# A minibinder on the sheet of a DUF3224 protein

The surface to be covered is a beta sheet, rich in aromatic side chains and bordered by loops, on a DUF3224 domain-containing protein from Undibacterium. Our 75-residue minibinder lays its second helix across this sheet and runs its first strand along the edge.

Target sequence: MSLPQKIVWQFSVASWSETAFHEMPEAGKLSRASIANTFSGALDGLGTLEYLFVYPITPADDVLFSGYERIVGQVGTLQGSFVLKHEGIYSPTTGVSGSLTIVANSGTGDFSGIRGQGNIIAKAGEHGGSYTLQIENQV

Starting binder: SVTITPKLYEDDGNYYLSVTIEKDGKEYDFYYEGEDDLDEDEVFDEFEDFLEEYFDDPSFIFYMFKIMFFFMQNN

All structures here are predicted, and every verdict on binding is computed from their interfaces rather than measured. Each design is built from, and compared with, the best one so far, which we call the parent.

## The second helix and the face of the sheet

We begin with two swaps in the binder, L to A at position 8 and F to I at position 71. L8 has no lasting contact with the target. F71 nestles among the target's F11, V13, W16, Y51, V96 and I120, and shares a backbone hydrogen bond with V13.

Assuming the binder acquires both swaps, the complex is predicted to be less stable, so the parent stays. I71 reaches only F11 and V13, and the binder's I67 loses the target's F53, Y55 and V63. A short, branched side chain probably fills this aromatic pocket poorly, although this design cannot exclude an effect of A8.

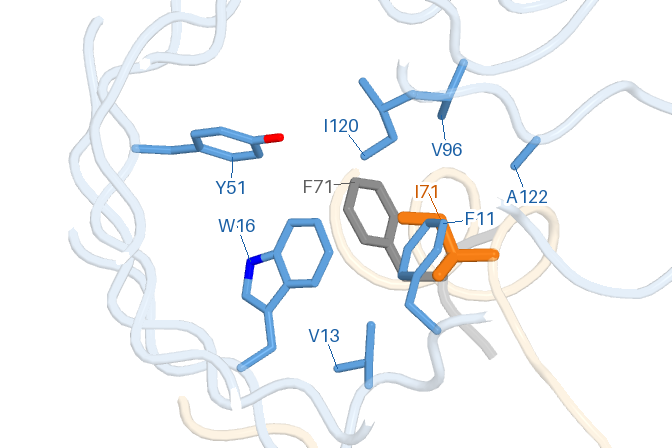
F to I at position 71 near target F11, V13, W16 and Y51, with the old side chain gray, the new one orange and target residues blue. Only one of the repeated predictions is pictured each time, with dashes for its possible hydrogen bonds; the text follows the consensus of the predictions, so the two can differ.

Next comes M to Q at position 68, where the methionine lies against the target's V13 and W16. With this swap installed, the model predicts a far superior binder, and it becomes the parent.

Q68 keeps the contact with W16 and adds a hydrogen bond to the target's E18. The binder's P6 also gains W16, while I67 loses W16 and F53. Glutamine is close to methionine in length but ends in an amide, which plausibly suits a site between an aromatic ring and a carboxylate.

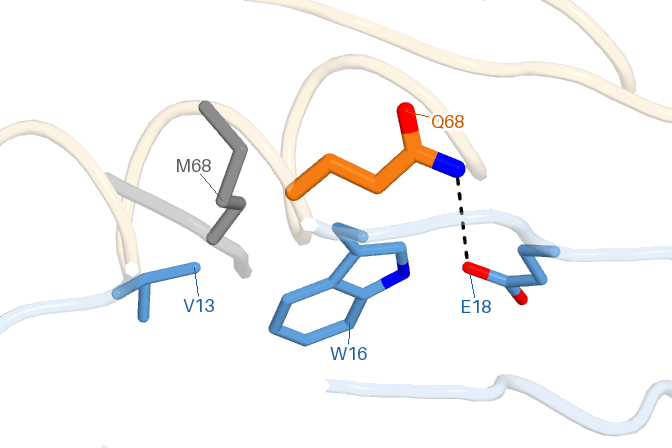
M to Q at position 68, with target V13, W16 and E18.

Now take Y to I at position 63. The tyrosine touches the target's Y55, P59 and V63 and hydrogen-bonds to the backbone of P59. The computed result is much weaker binding, and the parent is kept.

The variant cannot be placed reliably on the target, so there are no new contacts to read. Isoleucine has neither the reach nor the polar tip to bond with that loop, which may explain the loss.

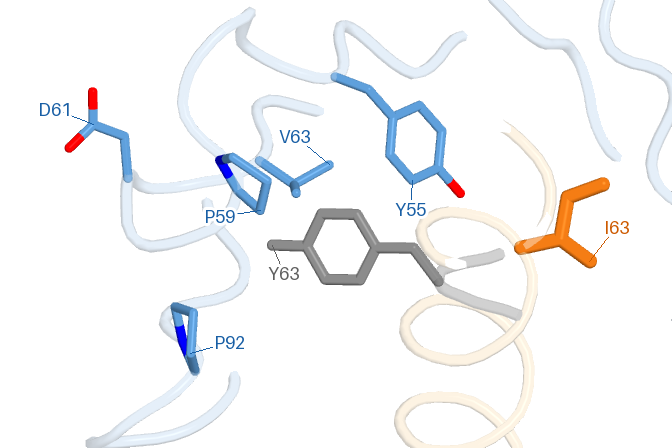
Y to I at position 63, laid onto the parent's pose, with target Y55, P59, D61 and V63.

The next design pairs T to V at position 5 with F to K at position 71. T5 touches and hydrogen-bonds to the target's S17, while F71 sits against W16, Y51 and V96. If the binder takes both, the complex is expected to be far less stable, and neither swap is kept.

Again the prediction gives no trustworthy arrangement. Valine removes a hydrogen-bonding hydroxyl, and lysine brings a charge to a hydrophobic pocket. Either could be costly, and we cannot separate them.

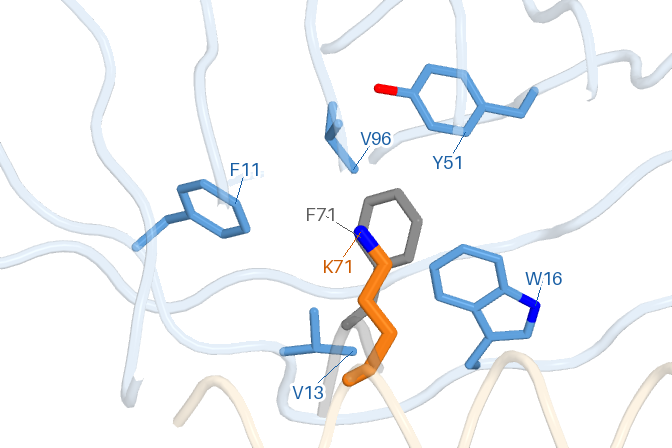
F to K at position 71, with target F11, V13, W16, Y51 and V96.

Consider Y to R at position 63 together with I to V at position 67. Y63 still contacts the target's Y55, P59 and V63, with its hydrogen bond to P59, and I67 touches Y55, V63 and Y90. With these swaps installed, we have a predicted superior binder, and both pass into the new parent.

R63 rests against Y55 and P59 and hydrogen-bonds to the backbone of the target's P56, T58, P59 and D61. V67 meets F53 and Y90. Arginine's guanidinium can donate to several carbonyls at once, an attractive explanation, but the gain belongs to the pair of swaps.

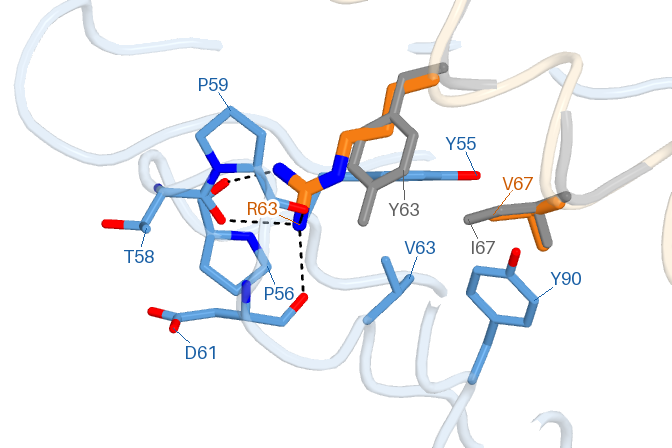
Y to R at position 63 and I to V at position 67, with target Y55, P56, T58, P59, D61 and Y90.

## The scaffold behind the interface

We turn to Y to Q at position 15, in the binder's second strand, and D to E at position 37, in a loop. Neither original residue holds a steady contact with the target. Computed binding is essentially unaltered, and the parent stays. The replacements do not engage the target either, which probably explains why even losing an aromatic ring passes unnoticed.

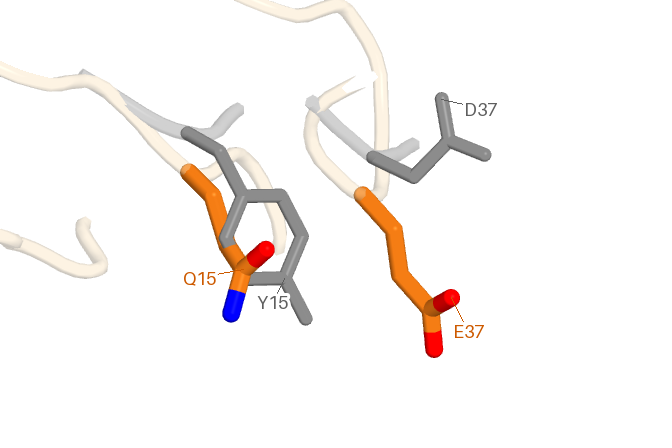
Y to Q at position 15 and D to E at position 37, with no target residue near enough to draw.

In the first helix, the swap is D to E at position 45, where the aspartate has no regular partner on the target. Assuming the binder acquires it, the modelled complex is about as stable as before, and D45 is retained. Glutamate carries the same charge slightly farther out and still finds no partner.

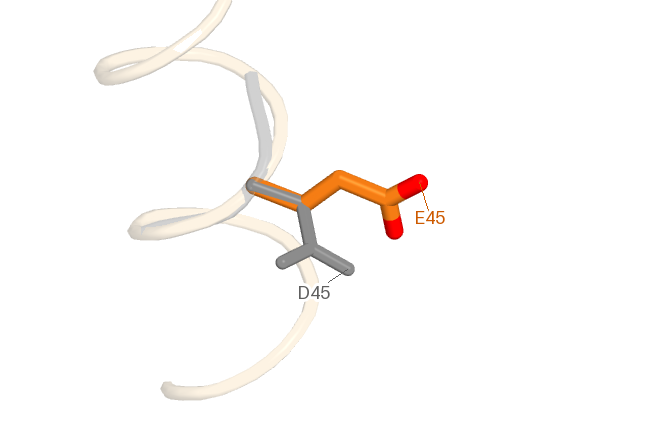
D to E at position 45, with no target residue close enough to show.

The same helix then takes E to D at position 52, another residue clear of the target. With D52 installed, the prediction is a roughly equivalent binder, so the parent stands. The shorter acid also stays clear. Aspartate generally suits helices less well than glutamate, but no cost appears in this comparison.

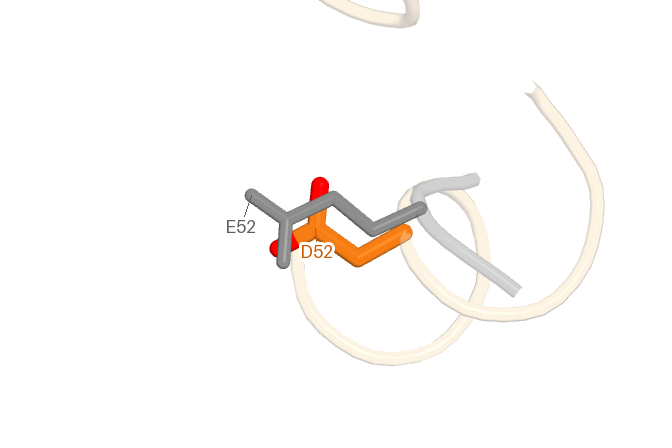
E to D at position 52, with no target residue within drawing range.

## The paired strands and their surroundings

Here I to M at position 4 comes with D to E at position 37. I4 forms a backbone hydrogen bond with the target's E18, while D37 is outside the interface. Binding is computed to be about the same, and we keep the parent.

M4 preserves the bond to E18 and E37 gains no contact, though the binder's M64 loses the target's A20. Strands pair through their main chains, which probably leaves some freedom in the side chain.

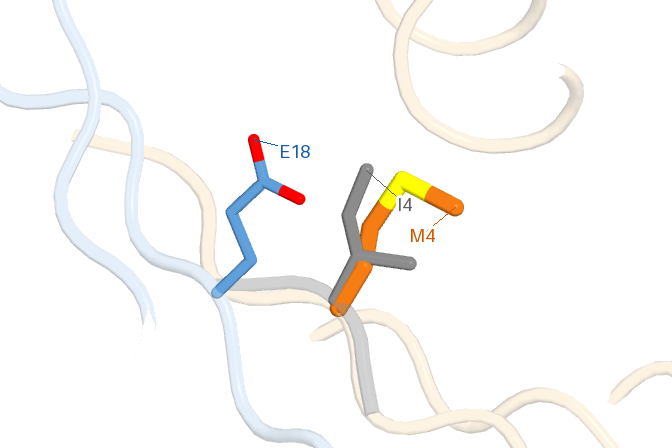
I to M at position 4, beside target E18.

The next design combines I to F at position 4 with F to Y at position 70. I4 pairs with the target's E18, and F70 lies among Y90, G95, V96, A122, K123 and A124. Should the binder acquire both, the complex is predicted to be less stable, and the parent remains.

The binder shifts. F4 now touches W16 and bonds to its backbone, V2 moves from the target's A20 to E18, and T3 moves from T19 to S17, which T5 loses. The strand has slipped by two residues. Y70 keeps most of the old neighbors but loses A122. Perhaps the ring at position 4 draws the strand toward W16, though the added hydroxyl at 70 may also contribute.

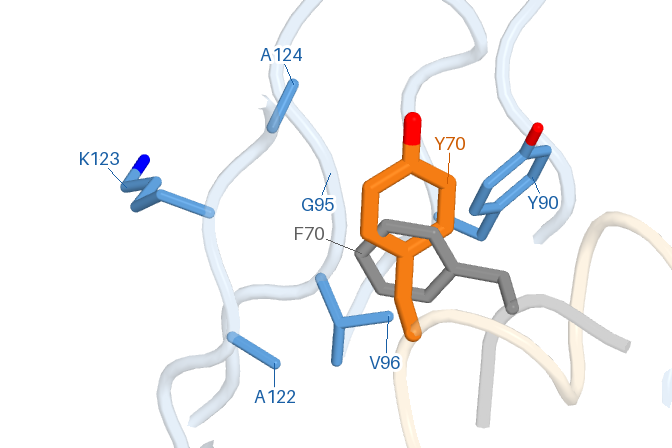
F to Y at position 70, with target Y90, G95, V96, A122, K123 and A124.

Farther along the strand we have P to G at position 6, where the proline leans on the target's W16. The calculation gives weaker binding, so P6 stays.

Glycine has the backbone NH that proline lacks, and G6 forms a main-chain hydrogen bond with W16. The binder's K7 gains the target's S15, and V67 gains Y55. However, the ring contact is gone, R63 loses its bond to P59, and Q68 loses its bond to E18. Proline's rigidity and packing seem to be worth more than the new hydrogen bond.

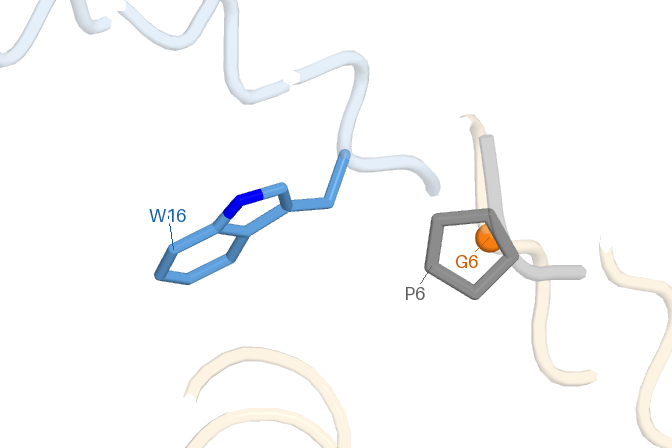
P to G at position 6, beside target W16.

D to E at position 37 now appears alone, in the loop where the aspartate makes no consistent target contact. With this swap, the complex is expected to be about as stable as before, and the parent is unchanged. E37 also stays off the target, in keeping with the earlier designs that carried it.

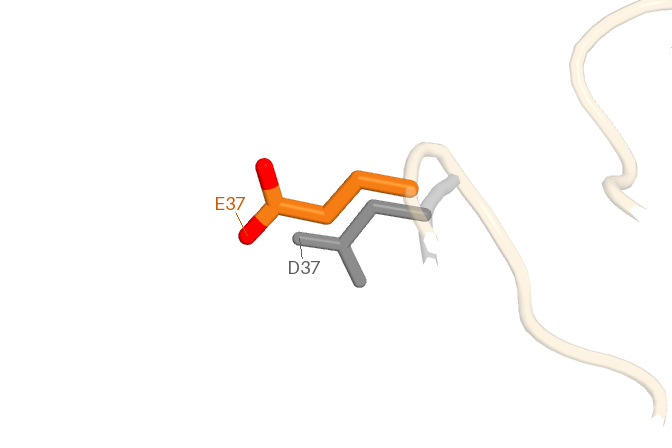
D to E at position 37, with no target residue nearby to draw.

## Along the binding helix and its supports

We return to the second helix with Q to R at position 68. The glutamine touches the target's W16 and hydrogen-bonds to E18. With arginine installed, the model predicts a far inferior binder, and Q68 is kept.

One might expect a salt bridge to E18, but none appears. R68 lies against V13 and W16, as the original methionine did. The binder's M72 loses V13, while I4 gains side-chain contact with E18 and V67 gains Y55. The likely lesson is geometric: glutamine's amide can meet E18, whereas the longer arginine settles elsewhere.

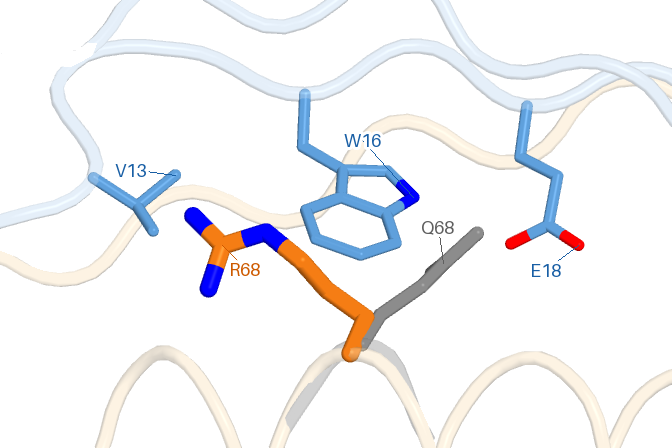
Q to R at position 68, with target V13, W16 and E18.

Next door is V to L at position 67, where the valine contacts the target's F53 and Y90. Computed binding is practically unaltered, and V67 stays.

Leucine keeps both contacts and extends to W16, Y55 and V63. The site appears to accept aliphatic side chains of different sizes, and the contacts do not explain why broader packing brings no gain.

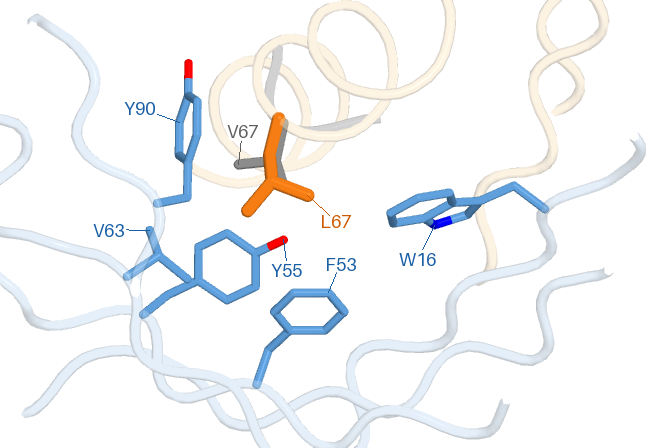
V to L at position 67, with target W16, F53, Y55, V63 and Y90.

F to I at position 71 returns, this time alone. In this parent, F71 touches the target's F11, W16, Y51 and V96. Assuming the binder acquires isoleucine, the predicted complex is less stable, and the swap is dropped.

I71 holds only W16 and V96. The binder's M72 picks up W16 and N75 picks up F11, evidently without making up the difference. This design isolates the swap and supports the inference that the pocket prefers a broad aromatic ring.

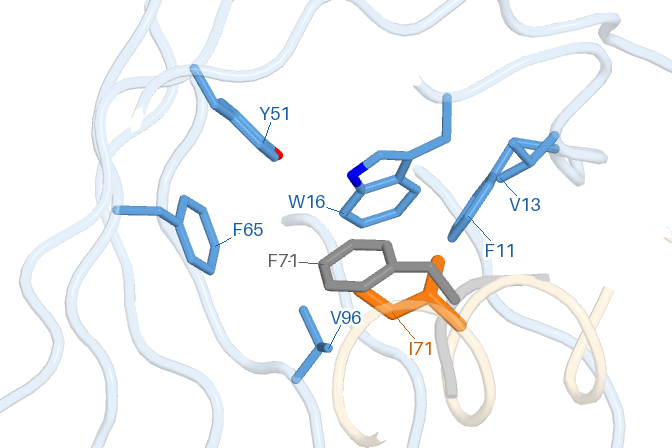
F to I at position 71, with target F11, V13, W16, Y51, F65 and V96.

Behind the helix, G to A at position 34, in the third strand, accompanies D to E at position 37. Neither old residue is in regular touch with the target. With both installed, the binder is predicted to be about equivalent, and the parent carries on. The new residues also make no lasting contact, and the fold presumably has room for the added methyl at 34.

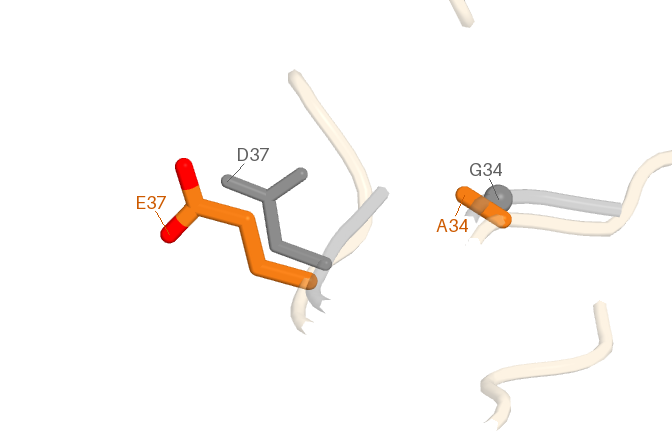
G to A at position 34 and D to E at position 37, with no target residue close enough to appear.

Now pair F to Y at position 60 with F to Q at position 70. F60 touches the target's A20, K29 and Y55, and F70 occupies the patch running from Y90, G95 and V96 to A122, K123 and A124. Binding is computed to be much the same, so neither swap is adopted.

Y60 retains only K29. Q70 keeps Y90, G95 and V96 and hydrogen-bonds to the backbone of A122 and K123. Elsewhere, the binder's V67 gains Y55 and V63, F71 gains F65, and T5 loses its bond to S17. Polar bonds may be compensating for lost ring packing, although opposing effects of the two swaps could also cancel.

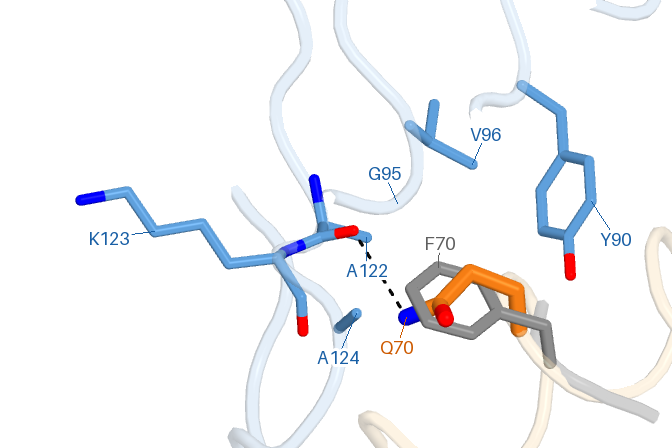
F to Q at position 70, with target Y90, G95, V96, A122, K123 and A124.

## What this target wants

The best design carries M to Q at position 68, Y to R at position 63 and I to V at position 67. Its interface is modelled with confidence, and it is predicted to bind far better than the starting binder.

Final binder: SVTITPKLYEDDGNYYLSVTIEKDGKEYDFYYEGEDDLDEDEVFDEFEDFLEEYFDDPSFIFRMFKVQFFFMQNN

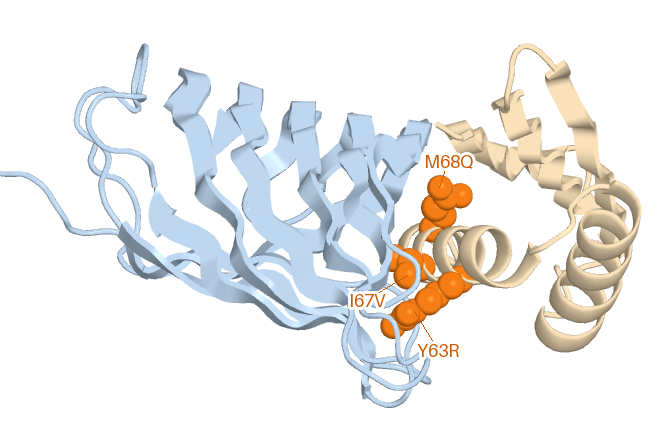
The whole final complex, with the target pale blue, the binder pale orange and side chains that differ from the start as orange spheres.

The predictions favor a helix with a hydrophobic center and well-placed polar side chains. Binder position 71 wants phenylalanine among the target's F11, W16, Y51 and V96, while position 67 accepts valine or leucine against F53 and Y90. Position 68 does best with glutamine, touching W16 and bonding to E18. Position 63 appears to need a long hydrogen-bond donor for the loop around P59, with arginine favored in combination with V67. F60 and F70 cover the flanks, though tyrosine and glutamine are tolerated there as a pair.

At the sheet's edge, the predictions favor binder V2 paired with target A20 and binder I4 with target E18, with proline at position 6 against W16. Methionine also serves at position 4.

They argue against isoleucine at 63 or 71, arginine at 68 and glycine at 6, and against combining V5 with K71 or F4 with Y70. The swaps tried away from the target, at 15, 34, 37, 45 and 52, leave predicted binding about where it was.